Our target is a DUF4339 domain-containing protein from Erysipelotrichaceae, possibly just one domain of it.

Target sequence: MDAGSEKIWYYMKNDGSRDKYGPYSDKELSNLISKGILDGNDWIWMPDLSQWMKIGNTIYSFYLTESSEFENDFNI

The site is a short helical stretch and its neighbouring loops, approached by an antibody Fv with a heavy chain (HC) and a light chain (LC).

Starting design: VH: QVQLQQSGPELEKPGASVKISCKASGYTFTSYTMNWVKQSHGKSLEWIGLIDPKLDILSYNQKFRGKATLTVDKSSSTAYMDLLSLTSEDSAVYFCARGALGTLDMDYWGSGTPVTVSS VL: DIELTQSPAIMSASPGEKVTMTCSASSSVYSVHWYQQKSGTSPKRWIYDASNLASGVPGRFSGSGSGNSYSLTISSVEAEDDATYYCQQGKNKLYTFGSGTKVEIK

Co-folded model of the target and the binder:
């Protein structure tokens, strides 16, 4: 199995709903983030983690579109 | 047991280049990031950059773009950092440090590689 | 770049005293991590994600904070706690460290 194709990630929006979505692969999760569907205050988890983590506090934050507003990856 | 074994001390002249290695053992190398951190004598720590072999992330502190180049050899579980065009300001101890799973902390650190640049 | 300001830069304490050090960020961060470094050695992860103790860290250590203000507390210092403590954050694809708090145990 390709290490990047395994679906292990779940997310929750930081909106108080506590609705859990998943499982997603690494690529699917990174796409959700880069498209702005998830932001740094949203939560992710996978079975090896003891608790939910804010995206902004994980390596997946490297897919965030950096800005206080609507800055995207096209701003080099 | 997680271990990061770094290459030994370097003594170089200004303008030279050096390649520092960091051999990892005790874990699945490609599942974690590898960070590089500079510590100048008597000064704080500076993050140079990271590489994530699984997610294909290569990210540099802008201050070190053009100075440092990060690579990995997956087959030997070894991370490398090349320092180019050395000056006396590059004299420091350089650490490799494994990124933790799930957070942006560094959970295991190498022993450090001292680099001294003198004319 | 987000700057982390640690305070105090240096402190002295006697065994049994409670000490608190702070890490202030120039703007809000997602979390802060702490490292202990003894003279001549590599840093060791000490506290991660603001309040979680790394494996093997004594229970007298605690961490707290959020946003731009974080702290590390040692409830009753011991001689082995003599070290420099660094905070670190990773927002905006740039990891930055504080300048350190050096704790000297008498």
């Amino acid at each position: 199995m390709d290490a990047g194709s395994e679906k292990i990630w779940y997310y929750m929006k930081n909106d108080g709903s506590r609705d859990k979505y998943g499982p997603y692969s690494d690529k699917e999760l990174s796409n959700l983030i880069s498209k702005g569907i998830l932001d740094g205050n949203d939560w992710i988890w996978m079975p090896d983690l003891s608790q939910w983590m804010k995206i902004g506090n994980t390596i997946y934050s490297f897919y965030l579109t950096e800005s206080s507003e609507f800055e995207n990856d096209f701003n080099i | 047991q997680v271990q990061l074994q770094q290459s030994g001390p370097e003594l170089e002249k200004p303008g030279a280049s050096v390649k520092i290695s960091c051999k990892a053992s005790g874990y699945t190398f490609t599942s974690y990031t590898m960070n590089w951190v500079k510590q100048s004598h008597g000064k704080s720590l500076e993050w140079i950059g990271l590489i994530d072999p699984k997610l294909d992330i290569l990210s540099y502190n802008q201050k070190f773009r053009g100075k440092a180049t990060l690579t990995v050899d997956k087959s030997s579980s070894t991370a490398y950092m090349d320092l180019l065009s050395l000056t006396s300001e590059d004299s420091a101890v350089y650490f490799c440090a494994r990124g933790a799973l799930g957070t942006l902390d560094m959970d295991y650190w190498g022993s450090g590689t001292p680099v001294t640049v003198s004319s | 770049d987000i700057e982390l300001t640690q305070s105090p830069a240096i402190m002295s304490a006697s065994p049994g005293e409670k000490v608190t050090m702070t890490c202030s960020a120039s703007s809000s961060v997602y979390s802060v991590h702490w490292y202990q470094q003894k003279s001549g050695t590599s840093p060791k992860r000490w506290i991660y994600d603001a309040s979680n103790l790394a494996s093997g860290v004594p229970g007298r250590f605690s961490g707290s904070g959020s946003g731009n203000s974080y702290s590390l507390t040692i409830s009753s210092v011991e001689a082995e706690d003599d070290a420099t403590y660094y905070c670190q954050q990773g927002k905006n694809k740039l990891y930055t460290f504080g300048s350190g708090t050096k704790v000297e145990i008498k």

Antibody residues carry HC or LC, and all others belong to the target. Numbering runs sequentially along each chain. Every structure and outcome here is computed, and none has been checked by experiment.

At the start, HC Thr33, HC Leu50 and HC Ile57 surround Ile59, and both chains meet Phe62. HC Lys54 forms a salt bridge with Asp26, while HC Leu104, LC Tyr30 and LC Asp49 gather around Asn57. Each mutant is built on and compared with the template, our best design so far.

Do HC Leu50Met and LC Asp49Glu make the antibody bind better?

Result: No, predicted binding is far worse. In the template, HC Leu50 rests against Ile59 and Phe62, and LC Asp49 hydrogen-bonds to Asn57. Both replacements are longer and more flexible, but the mutant cannot be placed reliably on the target, so we cannot say which does the damage.

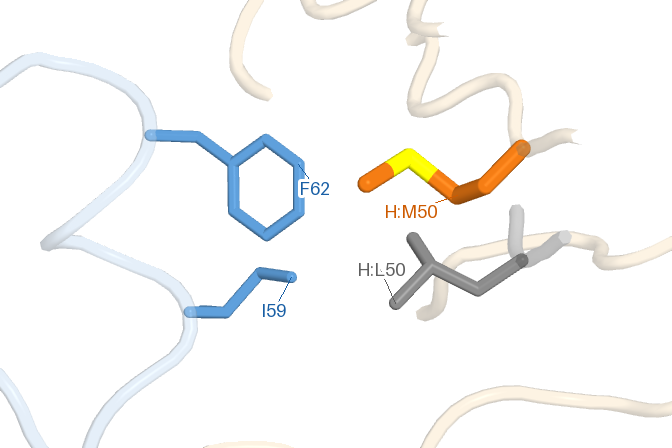
HC Leu50Met beside target Ile59 and Phe62, with the old side chain gray, the new one orange and target residues blue. Here and below, any dashes link polar atoms that lie close in one sampled model; the text goes by what most predictions agree on, which may be fewer bonds.

What about LC Tyr30His with LC Lys93Arg: gain, loss, or wash?

Result: A predicted loss. LC Tyr30 covers Gly40, Gly56 and Asn57, and LC Lys93 lies against Phe62. A smaller ring or a bulkier charged tip might fit less well, but there is no trustworthy model of this complex to tell us.

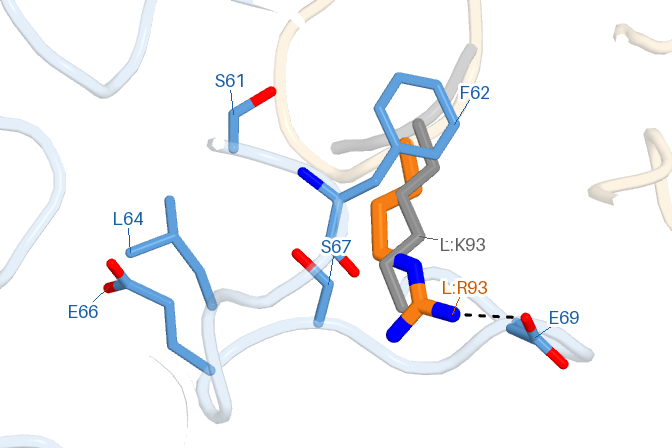
LC Lys93Arg with target Ser61, Phe62, Leu64 and Glu66.

Tighter or looser binding after LC Asp49Tyr?

Result: Looser, by prediction. A large aromatic replaces the small carboxylate that hydrogen-bonds to Asn57. Losing that bond or crowding the loop could explain it, though the mutant's placement is too uncertain to show either.

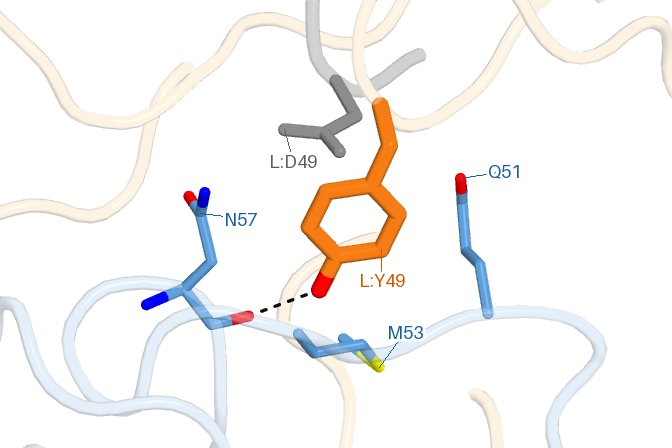
LC Asp49Tyr with target Gln51, Met53 and Asn57.

Does pairing HC Asp52Ser with LC Ser31Asn improve binding?

Result: Yes, predicted binding goes up, and this mutant becomes the template. HC Asp52 only grazes Ile59, and its replacement has no lasting contact. LC residue 31 brushes Asn57 before and after. The antibody shifts, however: HC Leu101 now meets Ile59 and forms a backbone hydrogen bond with it, LC Tyr30 reaches Lys54, and HC Leu50 and HC Ile57 leave Ile59. The benefit may come from this reseating, and neither substitution can claim it alone.

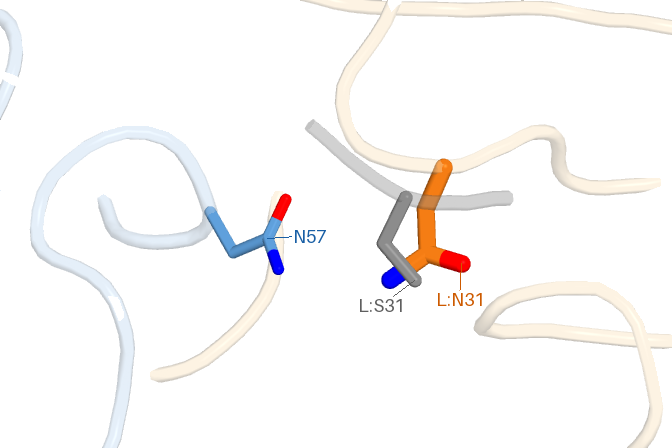
LC Ser31Asn beside target Asn57.

Is HC Thr33Ile a gain, a loss, or a wash?

Result: A loss in predicted binding. Either side chain sits against Ile59, and HC Leu50 even regains its contact there. Isoleucine looks a natural partner for a hydrophobic residue, and the contacts do not explain the drop.

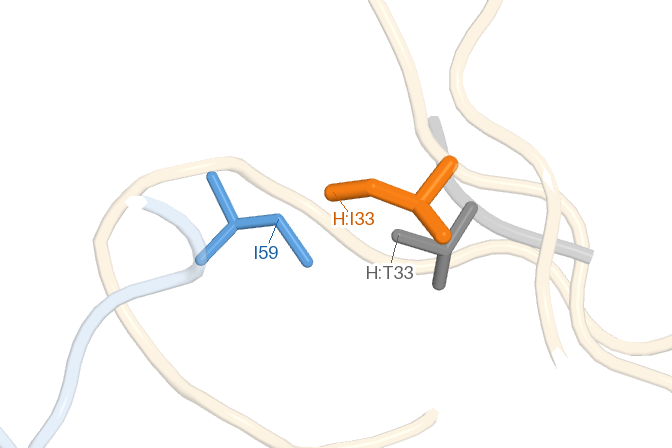
HC Thr33Ile beside target Ile59.

Is binding tighter or looser with HC Gly102Tyr, in CDR-H3?

Result: Tighter in the model, so the substitution joins the template. Glycine merely skims Met53, Asn57 and Thr58, whereas tyrosine lies against Trp9 and Met53. It also takes over the backbone hydrogen bond to Ile59 from HC Leu101, which leaves that residue as HC Leu50 returns to it. The ring plausibly covers aromatic and sulfur-containing surface that glycine leaves bare.

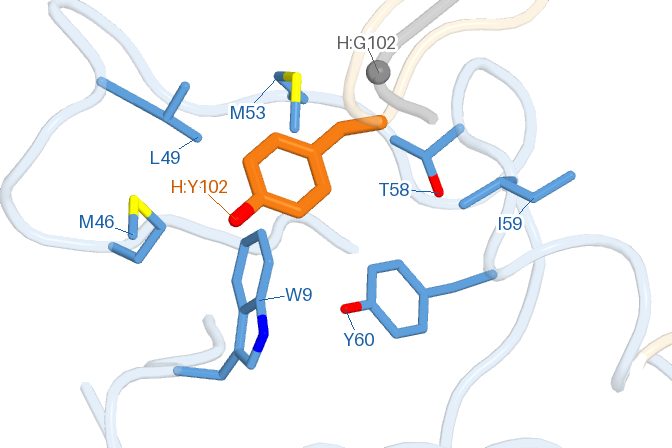
HC Gly102Tyr with target Trp9, Met53 and Ile59.

Does LC Asp49Glu on its own make the antibody bind better?

Result: No, predicted binding stays about the same, and we keep the aspartate. In this template it hardly reaches Asn57, and glutamate does no more. LC Lys93 gains Ser61 but loses its hydrogen bond to Phe62 and its packing against Leu64, while LC Tyr30 leaves Gly40. Either acid seems acceptable at what is now the rim.

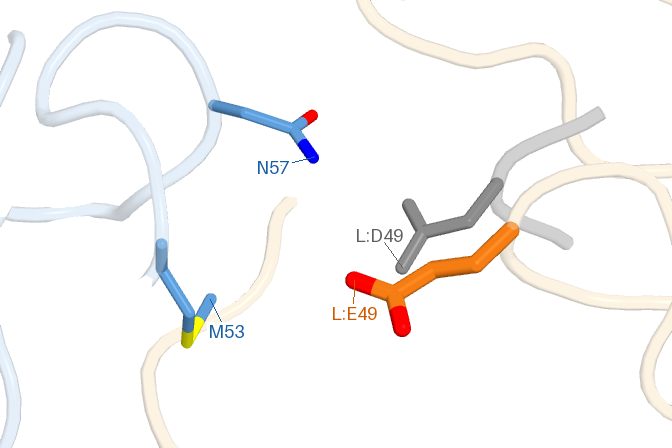
LC Asp49Glu with target Met53 and Asn57.

Take HC Tyr102Met with LC Tyr95Met: gain, loss, or wash?

Result: A computed loss. HC Met102 touches Trp9, Leu49, Met53, Thr58 and Tyr60, but the backbone bond to Ile59 passes back to HC Leu101. LC Met95 still meets Phe62, while HC Lys54 and HC Leu55 lose Asp26. Flexible chains may replace flat rings poorly even when they touch more residues, though we cannot separate the two substitutions.

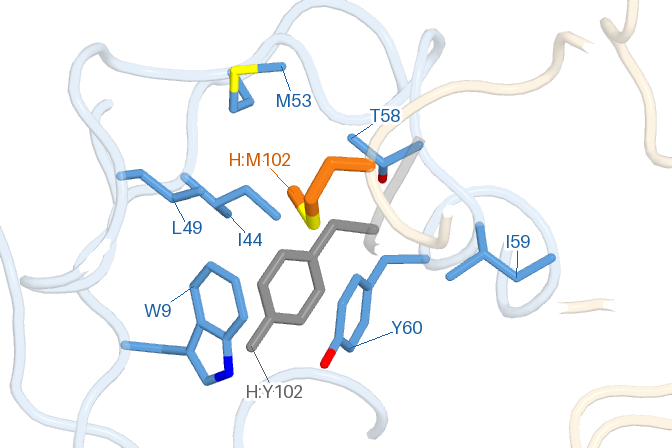
HC Tyr102Met with target Trp9, Leu49, Met53 and Tyr60.

Tighter or looser after HC Leu104Ser and LC Asn31Ser?

Result: Much looser, as modelled. HC Leu104 spans Asn57, Thr58 and Ile59, where serine offers only a hydrogen bond to Asn57. LC Asn31, by now settled against Asn57, reverts to a serine that scarcely reaches it. Both side chains shrink beside the same loop, and one polar bond probably cannot repay the lost packing.

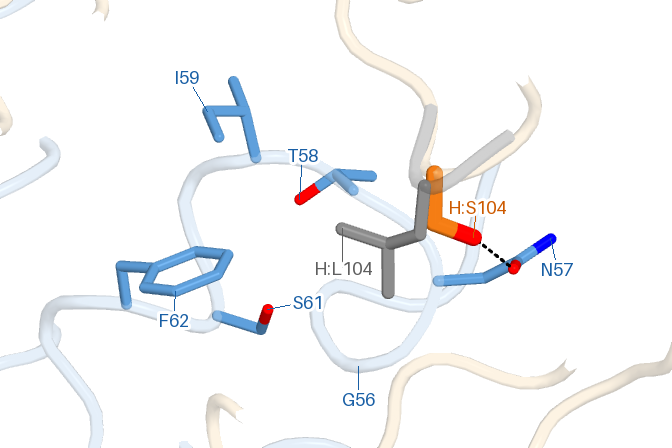
HC Leu104Ser with target Asn57, Thr58 and Ile59.

Do HC Tyr102Leu and LC Tyr30Asn strengthen binding?

Result: No, this mutant is predicted to bind worse. HC Leu102 reaches Trp9, Leu49, Thr58 and Tyr60, but gives up Met53 and cedes the Ile59 backbone bond to HC Leu101. LC Asn30 hydrogen-bonds to the Gly56 backbone, replacing a ring spread over Gly40, Lys54, Gly56 and Asn57. Glycines expose backbone on which a ring can lie, so either lost tyrosine could matter.

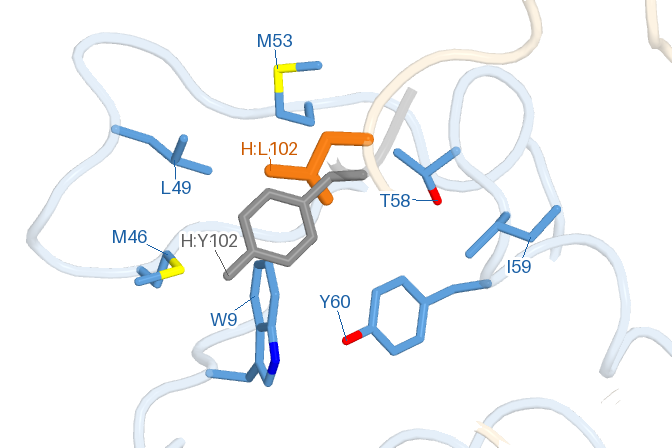
HC Tyr102Leu with target Trp9, Leu49, Thr58 and Tyr60.

Gain, loss, or wash for HC Ile57Pro, in CDR-H2?

Result: A large predicted loss. Isoleucine touches both Phe62 and Tyr63, while proline keeps only Phe62. LC Lys93 also slips off Leu64. Proline has less reach and restricts the backbone, so it may both uncover Tyr63 and distort the antibody's loop.

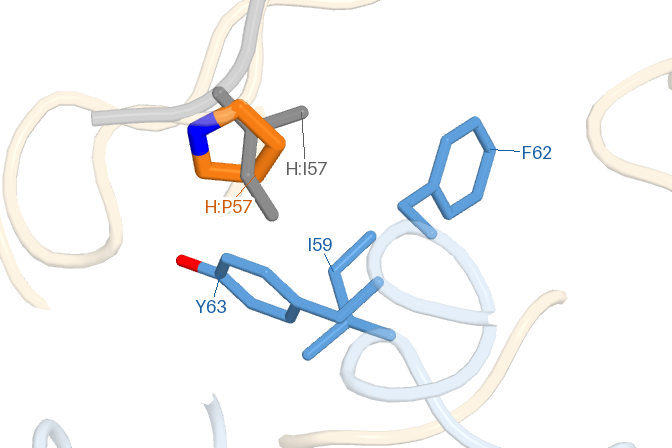
HC Ile57Pro with target Ile59, Phe62 and Tyr63.

Does HC Tyr102Glu tighten binding or loosen it?

Result: It loosens predicted binding. Glutamate loses Trp9 and makes only glancing contact with Met53, Asn57 and Thr58. The Ile59 backbone bond returns to HC Leu101, HC Leu50 leaves Ile59, and HC Leu55 leaves Asp26. A carboxylate is costly to strip of water, which likely makes it a poor match for this nonpolar patch.

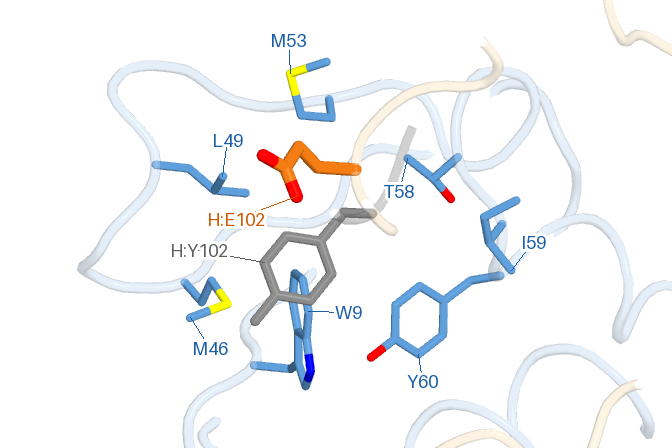
HC Tyr102Glu with target Trp9, Met53 and Thr58.

Does the antibody bind better with HC Leu50Tyr and LC Tyr30Gln?

Result: No, it is expected to bind far worse. Despite its size, HC Tyr50 makes little contact with Ile59 and Phe62, where leucine sits closely. LC Gln30 retains only Gly56. HC Trp47 also loses Phe62, and HC Leu55 loses its backbone hydrogen bond to Tyr63. The larger ring may push the helix away, but the LC substitution could share the blame.

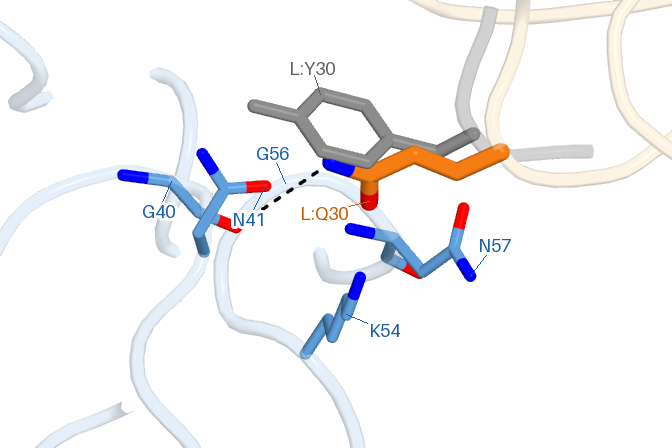
LC Tyr30Gln with target Gly40, Lys54, Gly56 and Asn57.

How would you call HC Tyr102His: gain, loss, or wash?

Result: A loss, by prediction. Histidine touches Leu49 instead of Trp9 and Met53. The Ile59 backbone bond again moves to HC Leu101, and HC Leu50 loses Ile59. Being aromatic is apparently not enough when the ring is smaller and more polar.

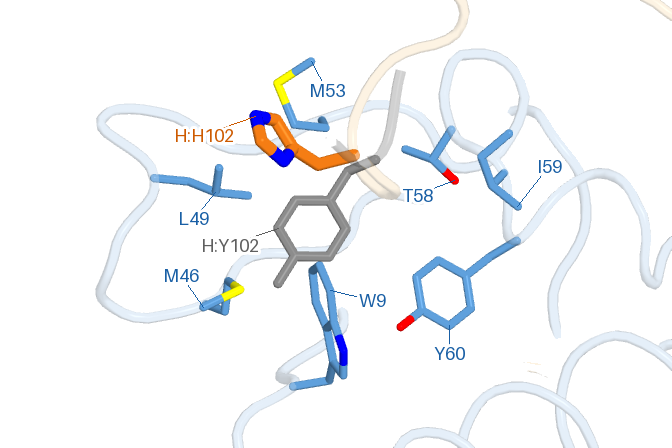
HC Tyr102His with target Trp9, Leu49 and Met53.

Tighter or looser with HC Leu104Ile?

Result: Looser in the model. Isoleucine keeps Asn57 and Thr58 but misses Ile59. Neighbouring HC residues pick up Met46 and Met53, yet the salt bridge to Asp26 breaks and LC Tyr30 leaves Asn57. These side chains are the same size, so the position of the branch seems to matter.

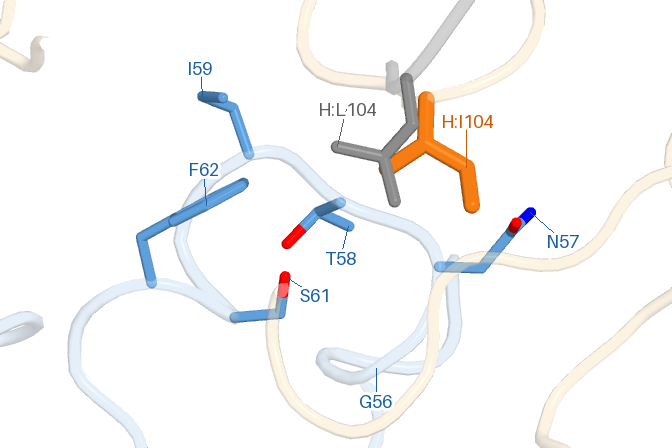
HC Leu104Ile with target Asn57, Thr58 and Ile59.

The best design overall carries HC Asp52Ser, HC Gly102Tyr and LC Ser31Asn. It is predicted to bind far better than the start, with moderate confidence in its modelled interface.

Final design: VH: QVQLQQSGPELEKPGASVKISCKASGYTFTSYTMNWVKQSHGKSLEWIGLISPKLDILSYNQKFRGKATLTVDKSSSTAYMDLLSLTSEDSAVYFCARGALYTLDMDYWGSGTPVTVSS VL: DIELTQSPAIMSASPGEKVTMTCSASSSVYNVHWYQQKSGTSPKRWIYDASNLASGVPGRFSGSGSGNSYSLTISSVEAEDDATYYCQQGKNKLYTFGSGTKVEIK

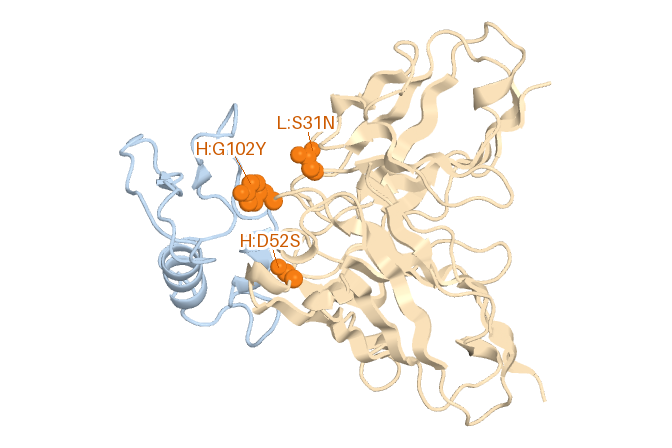
The final complex, with the target pale blue, the antibody pale orange and the side chains that differ from the start as orange spheres.

So what does this target want from a binder? The predictions favor close, largely nonpolar packing around Ile59, Phe62 and Tyr63, supplied by HC Leu50, HC Leu55 and HC Ile57 with help from HC Thr33, HC Trp47 and LC Tyr95. In CDR-H3 they favor HC Tyr102, with its ring on Trp9 and Met53 and its backbone bonded to Ile59, and HC Leu104 across Asn57 to Ile59. The best model also keeps the broad ring of LC Tyr30 over Gly40 and Gly56, HC Lys54 paired with Asp26, and LC Lys93 bonded to the target backbone. HC Ser52 and LC Asn31 are supported only as a pair.

The predictions disfavor proline at HC 57, glycine, glutamate or histidine at HC 102, isoleucine at HC 33 or HC 104 and, in the starting design, tyrosine at LC 49. Paired substitutions also caution against enlarging HC Leu50, shrinking HC Leu104 or replacing the interface tyrosines. Here the shape of a side chain appears to count for more than how many residues it touches.